# Fitting a nanobody to a Lactobacillales minor capsid protein

A phenylalanine projects from a strand of the target, a minor capsid protein from Lactobacillales, into a binding site that mixes aromatic rings with charged side chains. The binder is a 112-residue nanobody that meets this site with its three variable loops (CDR1, CDR2 and CDR3) and part of its framework.

Target sequence: MLKVDPKMLVDTIKYSEYQGTDDVYQEAKYAEPIIIDYVRIDRNQVFSRDATQTKVIAEAVIFCFASATDPLPEFKEQSLIIFDGKEYILQRVITNKEPFQNVIFNYELEVL

Starting nanobody: EVQLVESGGGLVQAGGSLRLSCVASGITISRHFMAWYRQPPGNERDWVATIPYRFTMYADSVKGRFTVSRDNAKNTLYLQMNSLEPEDTATYYCWDMRTGIWGQGTLVTVSS

Modelled complex:
């Protein structure tokens, strides 16, 4: 199993899972926020790799590790991620797995 | 075709240094979690270091002696190994966590 230094996982976020759109008002619905501890927030923007047009595809990346992050839900795109007093929309969930076992090592959460 | 190719291994005396390279082709690794593993003779592959595109994690046995870096222009991952010890003798592999692909390995032998 890959090791993660717990000293790198000092951040906390709130997560409100997207539950679809209200048929009447066409507004997104979210579950009650849960607190997720032992994550790492990288606040550097992520840009597209298209050399002809640069565009921000994430304001931050949240790293969640199966060995430490608590709780570790199945993250759903379009959900809310809350940190630094601001709500972000979860754009993309990247899943990385352990090399010798079919188990999750971490998630990378790209947020805008 | 996706490939990872390690180079830079060889014979070195204890206290010496080597720099390993891992060149990727067929994929862009600039934002991948990449790792170095090593396999001592007659043993299983052991984790050495992991480099997300923005921070680095090391096994305790190599911390302070080994440094992982990445050159995005060359699509190459490096492992700088300083203060080498005989117990560092192993075949060193790079591994791409996103695709699960291993390199072929490069042998490092550290003599007394």
């Amino acid at each position: 199993m890959l090791k993660v230094d717990p000293k790198m996982l000092v951040d906390t976020i709130k997560y409100s899972e997207y539950q679809g759109t209200d048929d009447v008002y066409q507004e997104a619905k979210y579950a009650e926020p849960i607190i997720i501890d032992y994550v790492r927030i990288d606040r550097n923007q992520v840009f597209s790799r298209d050399a002809t047009q640069t565009k921000v595809i994430a304001e931050a990346v949240i790293f969640c590790f199966a060995s430490a992050t608590d709780p570790l839900p199945e993250f759903k795109e379009q959900s809310l991620i809350i940190f630094d007093g601001k709500e972000y929309i979860l754009q993309r969930v990247i899943t990385n797995k352990e090399p010798f076992q079919n188990v999750i090592f971490n998630y990378e959460l790209e947020v805008l | 075709e996706v490939q990872l190719v390690e180079s830079g291994g060889g014979l070195v005396q204890a206290g010496g240094s080597l720099r390993l390279s891992c060149v990727a082709s067929g994929i862009t690794i600039s934002r991948h979690f990449m790792a170095w593993y090593r396999q001592p003779p007659g043993n299983e592959r052991d984790w050495v270091a992991t480099i997300p595109y923005r921070f680095t994690m090391y096994a305790d046995s190599v911390k302070g002696r080994f440094t992982v870096s990445r050159d995005n222009a060359k699509n190459t991952l490096y492992l700088q190994m300083n203060s080498l010890e005989p117990e560092d003798t192993a075949t060193y592999y790079c591994w791409d966590m996103r695709t699960g692909i291993w390199g072929q390995g490069t042998l490092v032998t550290v003599s007394s």

All structures here are modeled, and their consequences for binding are estimates that no experiment has tested. Numbering runs sequentially along each chain, not by an antibody scheme. Every change is made to the binder, and each design is built from and compared with the baseline, the best design so far.

## The loops facing the target's strands

Problem: R54→K changes a CDR2 arginine that forms a salt bridge with target D42. Is predicted binding preserved?

Solution: Yes, essentially preserved, and the baseline stays. K54 only grazes target D42 and N44, which suggests that the salt bridge contributes little overall.

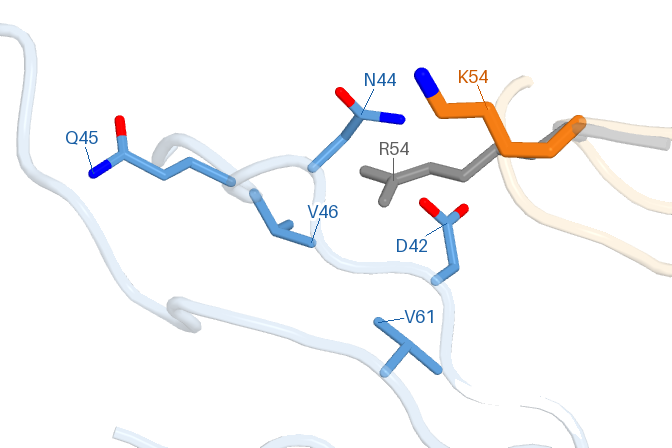
R54→K near target D42 and N44, with the old side chain gray, the new one orange and target residues blue. Here and below, any dashes link polar atoms that lie close in one sampled model; the description keeps to bonds found in a majority of the models.

Problem: F33→K replaces a CDR1 ring that rests against target F63, F65, F105 and E108. Would it hurt the binder's modeled grip?

Solution: Yes, it is predicted to weaken binding. The model cannot place this design reliably, so its contacts are unknown. Burying a charge among three phenylalanines is probably costly, even with a glutamate nearby.

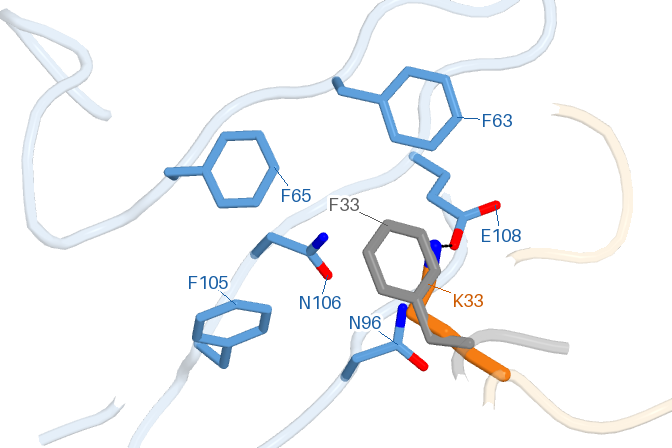
F33→K beside target F63, F65, F105 and E108.

Problem: F55→I changes a CDR2 ring touching target M8, R40 and F63. R98→I changes a CDR3 arginine lying against target I94, near the like charge of target R92. What does the pair do to predicted affinity?

Solution: It lowers it. No dependable arrangement of the complex emerges, so contacts cannot explain the loss, and neither change can be blamed alone.

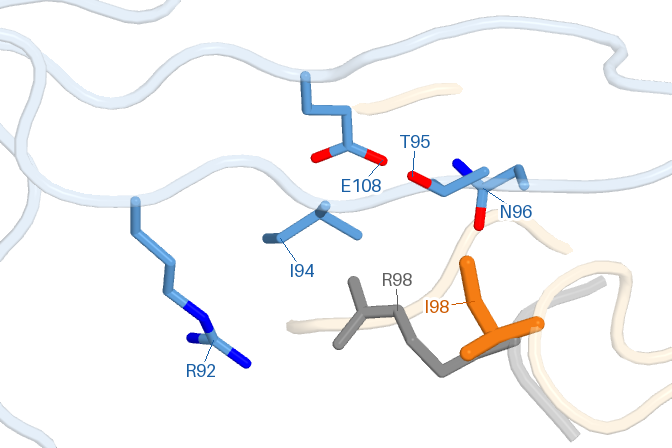
R98→I, laid onto the earlier design's pose, with target R92, I94 and E108.

## The target loop from N44 to R49

Problem: S30→W replaces a CDR1 serine that has no consistent contact with the target. Is computed binding gained or reduced?

Solution: Gained, and this design becomes the baseline. W30 lies against target F47, S48 and R49. The broad indole probably helps by covering loop surface that serine is too short to reach.

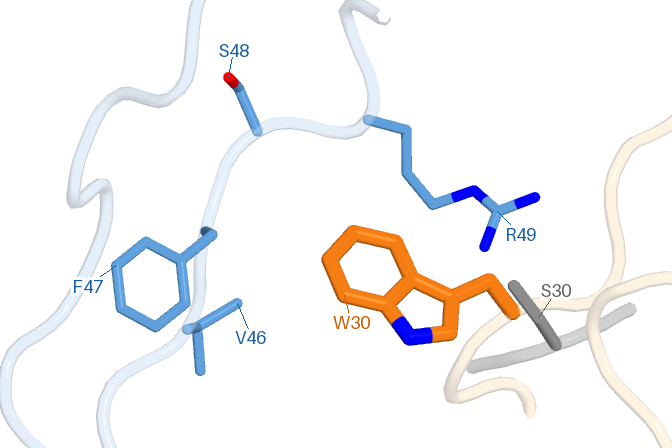
S30→W alongside target V46, F47, S48 and R49.

Problem: R54→T replaces the CDR2 arginine, which now touches target N44 as well as pairing with target D42. Does it give better predicted affinity than the baseline has?

Solution: Yes, better, and T54 is carried forward with W30. Threonine hydrogen-bonds to target D42, although binder W30 loses touch with target F47 and S48. A short polar side chain may engage the aspartate while giving up less freedom of movement than arginine or lysine would.

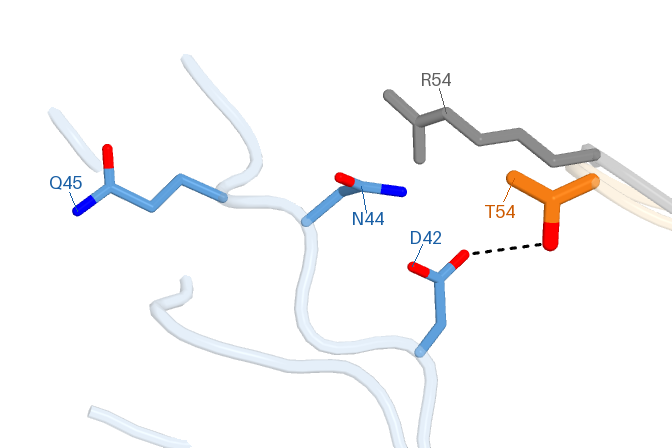
R54→T with target D42, N44 and Q45.

## The aromatic patch

Problem: P52→Y replaces a CDR2 proline that makes no lasting target contact. Could it cost the binder some of its modeled grip?

Solution: Yes, the predicted grip loosens, and the baseline stays. Y52 reaches target M8 and F63, but in CDR1, W30 parts from target R49, R31 from target V46 and F33 from target F63. The added ring may crowd that neighboring loop.

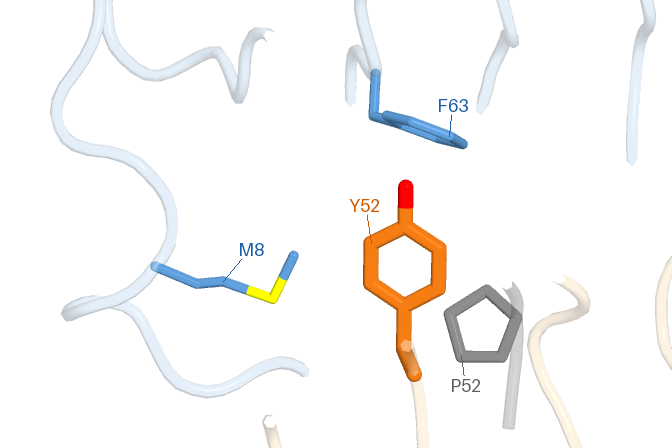
P52→Y next to target M8 and F63.

Problem: F33→S and P52→Y come together. In the baseline, CDR1's F33 touches target F63, N96, F105, N106 and E108, while CDR2's P52 has no regular partner. Is predicted binding preserved?

Solution: Preserved and greatly improved, making this the baseline. S33 hydrogen-bonds to target E108, Y52 settles against target F63, F65 and F105, and binder T28 gains a hydrogen bond to target R49.

Since P52→Y alone is unfavorable, the tyrosine's value depends on position 33. Serine probably frees room for it on the aromatic patch while offering the glutamate a polar partner. F33→S is not tested alone.

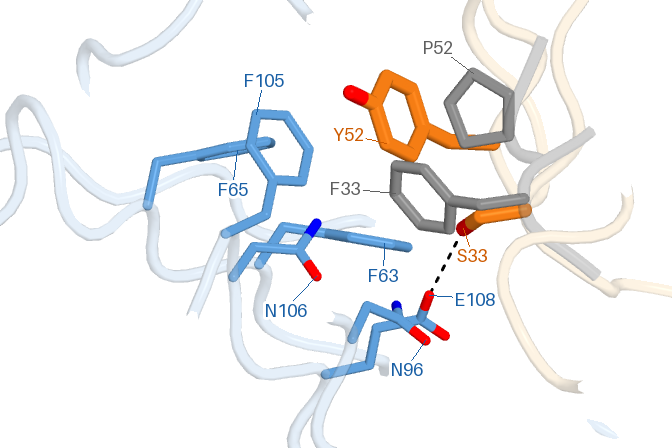
F33→S and P52→Y among target F63, F65, F105 and E108.

## Around the target's arginines

Problem: In CDR2, T50→V changes a residue that just brushes target L2, and F55→I replaces the ring against target M8, R40 and F63. Would this design hurt the modeled grip?

Solution: Yes, binding is expected to weaken. V50 still only skims target L2, while I55 keeps target M8 and R40 but trades F63 for D42. The lost ring-to-ring contact is a plausible cause, though this design does not separate the two changes.

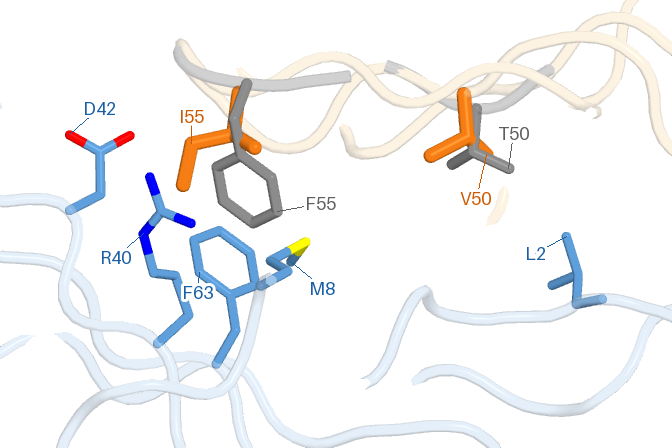
F55→I and T50→V with target L2, M8, R40, D42 and F63.

Problem: T28→V replaces the CDR1 threonine hydrogen-bonded to target R49. R98→P replaces the CDR3 arginine, which sits by target R92 and I94 and now forms a salt bridge with target E108. What do they do to predicted affinity?

Solution: They lower it. V28 finds no stable contact, and P98 retains only target I94. Binder R31 also loses its salt bridge to target E108. The missing polar interactions seem to outweigh new CDR1 contacts with target S48 and I57, but either change could be responsible.

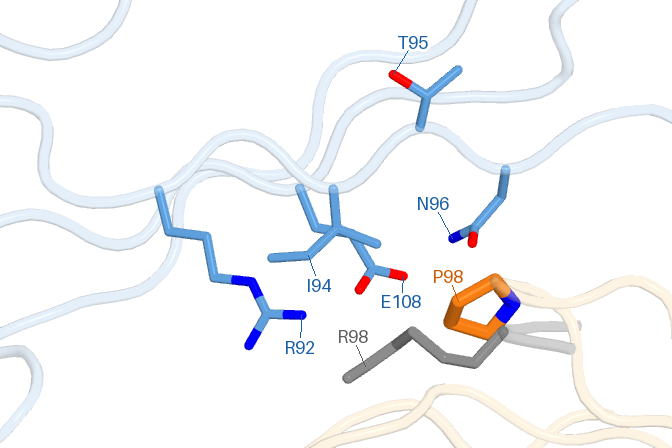
R98→P near target R92, I94 and E108.

Problem: T50→M lengthens the CDR2 residue grazing target L2, and F55→Y adds a hydroxyl to the ring touching target M8, R40 and F63. Is computed binding gained or reduced?

Solution: Reduced. M50 reaches target F105, and Y55 hydrogen-bonds to target R40 but leaves F63. Binder T28 loses target R49, and binder W30 loses target V46. Together the changes may shift the binder enough to cancel the value of the new contacts.

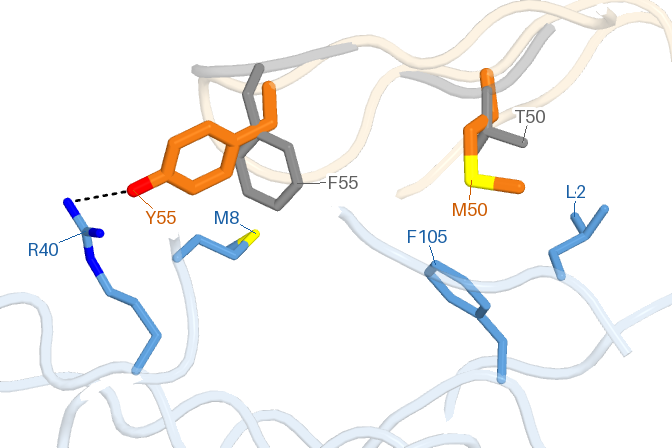
F55→Y and T50→M with target L2, M8, R40 and F105, the old binder laid onto the new pose.

Problem: W30→M replaces the CDR1 indole, now against target V46 and R49, and F55→L replaces the CDR2 ring by target M8, R40 and F63. Does this give better predicted affinity than the baseline has?

Solution: No, far poorer. M30 keeps only target R49, L55 keeps target M8 and R40, and the salt bridge from binder R31 to target E108 disappears. Both replacements are hydrophobic, so ring shape or size probably matters at one or both positions.

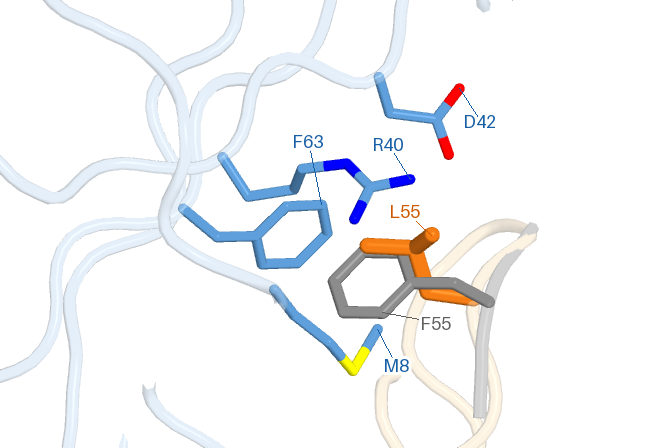
F55→L beside target M8, R40, D42 and F63.

Problem: F55→Y is the only change, at the CDR2 position contacting target M8, R40 and F63. Could it cost the binder some of its modeled grip?

Solution: Yes, the predicted grip loosens. Y55 hydrogen-bonds to target R40 and touches D42, but gives up target M8 and F63. The hydroxyl appears to draw the ring toward polar partners and away from more useful nonpolar ones.

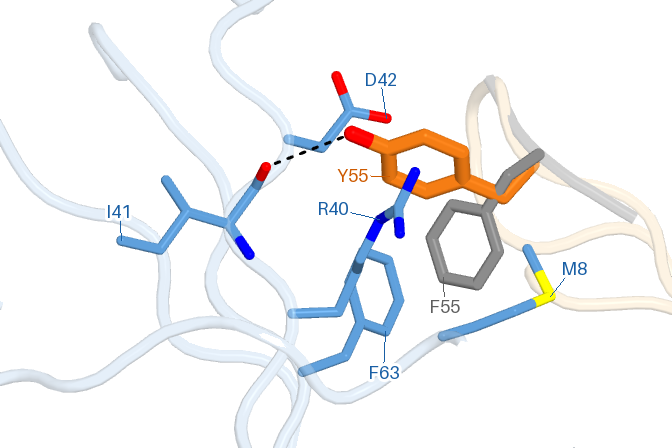
F55→Y among target M8, R40, D42 and F63.

## The surface near target E108

Problem: R98→V replaces the CDR3 arginine that touches target I94 and pairs with target E108, close to the positive target R92. Is predicted binding preserved?

Solution: No, it is greatly reduced. V98 makes only glancing contact with target I94 and N96, and the salt bridge is gone. Binder T28 and W30 also lose target R49 and V46, respectively. Arginine's reach and its attraction to the glutamate probably outweigh repulsion from the neighboring charge.

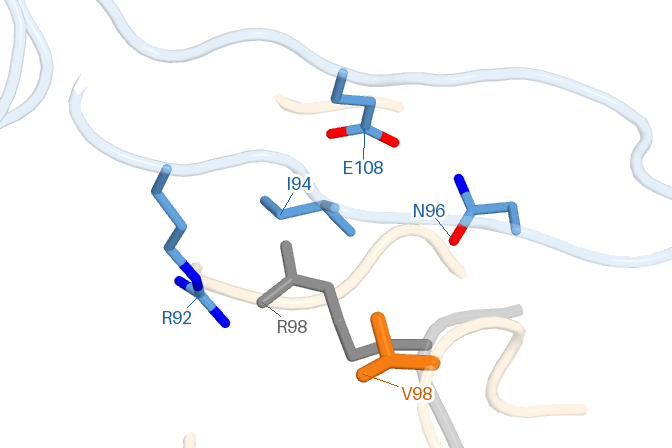
R98→V with target R92, I94, N96 and E108.

Problem: S33→R replaces the CDR1 serine hydrogen-bonded to target E108. R98→L replaces the CDR3 arginine that pairs with the same glutamate, beside target I94 and R92. Would this design hurt the modeled grip?

Solution: Yes, binding is expected to weaken greatly. The binder's placement is too uncertain to read contacts from. An arginine at 33 evidently does not make up for the one removed at 98, and it might also crowd binder Y52.

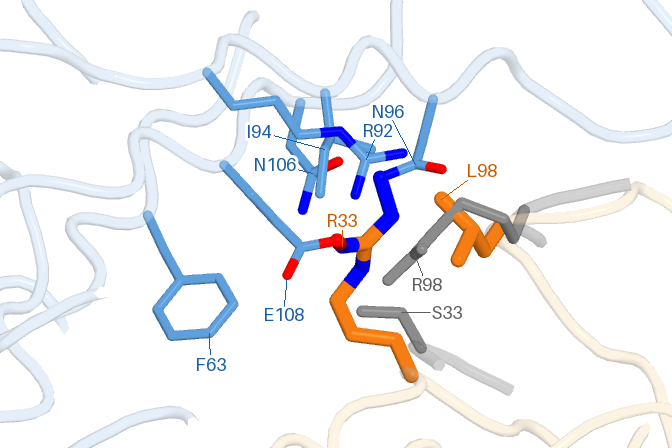
S33→R and R98→L near target F63, R92, I94 and E108.

## CDR2 and its neighbors

Problem: T28→Q lengthens the CDR1 residue hydrogen-bonded to target R49, and F55→R replaces the CDR2 ring against target M8, R40 and F63. What do they do to predicted affinity?

Solution: They lower it sharply. With no trustworthy model of the complex, any reason is tentative. A positive charge beside target R40 could be unfavorable, as could disturbing the bond to target R49.

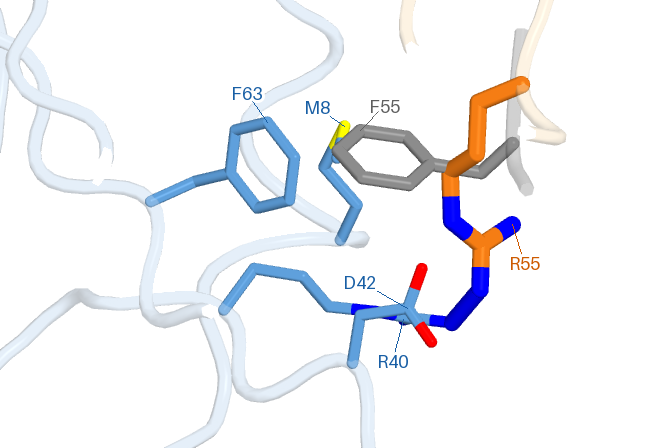
F55→R next to target M8, R40, D42 and F63.

Problem: P52's replacement and its neighbor both grow, with Y52→W and Y53→W in CDR2. Y52 touches target F63, F65 and F105. Y53 touches target D42, N44, Q45, V46 and F63, and hydrogen-bonds to the backbone of that Q45. Is computed binding gained or reduced?

Solution: Reduced. W52 exchanges target F63 for N106, while W53 gains target V61 but loses Q45 and the backbone bond. Binder T28 also lets go of target R49. One or both indoles may be too bulky to sit as the tyrosines do.

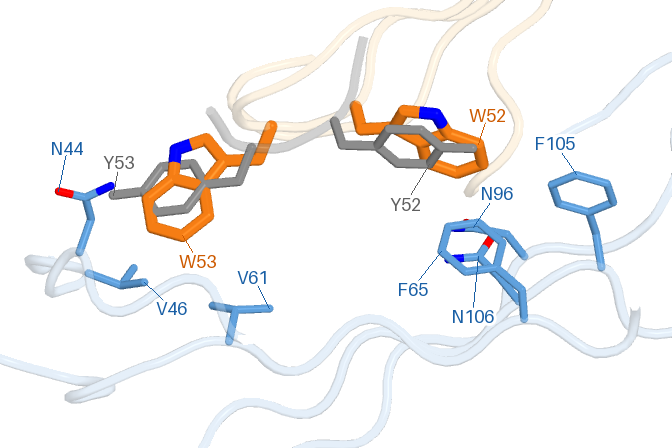
Y53→W and Y52→W with target N44, V46, V61, F65, F105 and N106.

Problem: F55→I alone replaces the CDR2 ring touching target M8, R40 and F63. Does it give better predicted affinity than the baseline has?

Solution: No, poorer. I55 contacts target R40 and D42 but neither M8 nor F63. Binder Y53 loses target D42 and F63, and binder R31 its salt bridge to target E108. Every replacement at 55 with readable contacts loses target F63, which suggests that a plain phenyl ring fits here best.

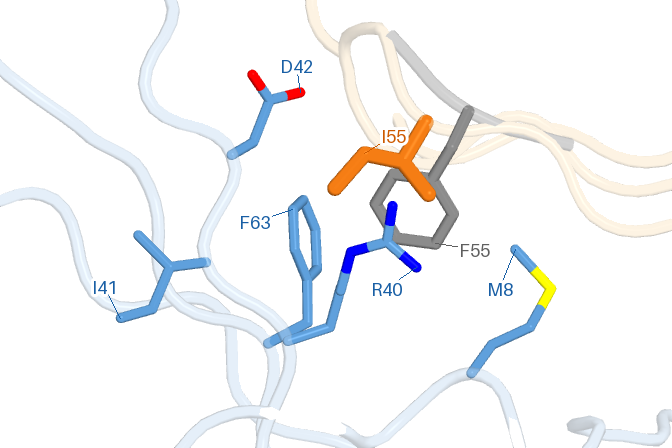
F55→I beside target M8, R40, D42 and F63.

## The whole interface

The best design carries S30→W, F33→S, P52→Y and R54→T. It is predicted to bind far better than the starting nanobody, and its interface is modeled with confidence.

Final sequence: EVQLVESGGGLVQAGGSLRLSCVASGITIWRHSMAWYRQPPGNERDWVATIYYTFTMYADSVKGRFTVSRDNAKNTLYLQMNSLEPEDTATYYCWDMRTGIWGQGTLVTVSS

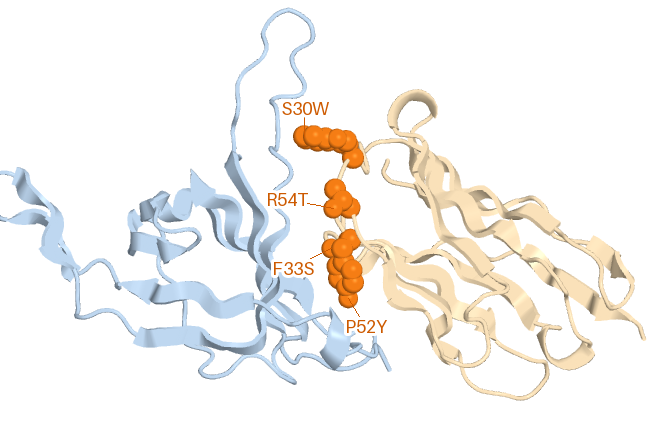
The final complex, with the target pale blue, the binder pale orange and the side chains that differ from the start as orange spheres.

The predictions favor aromatic side chains around target F63: tyrosines at binder positions 52 and 53 and phenylalanine at 55. Y52 pays off when the bulky ring at binder position 33 gives way to serine, which bonds to target E108. Toward the edges, they favor a broad ring at binder position 30 against target V46 and R49, and a short hydrogen-bonding side chain at 54 for target D42 and N44.

The favored design also keeps binder T28 bonded to target R49, R31 paired with target E108 and E110, and R98 paired with target E108. Binder Y37, R45, W47, M57, W95, M97 and W102 cover the target's N-terminal segment and the region around its P99 and F100, though no design tests them.

The predictions argue against trading binder F55 for an aliphatic side chain or tyrosine, enlarging both CDR2 tyrosines together, or placing rings at both 33 and 52. Designs with a positive charge at binder position 33 or 55 also fare poorly, as does every design with a nonpolar residue in place of R98, despite that arginine's closeness to target R92.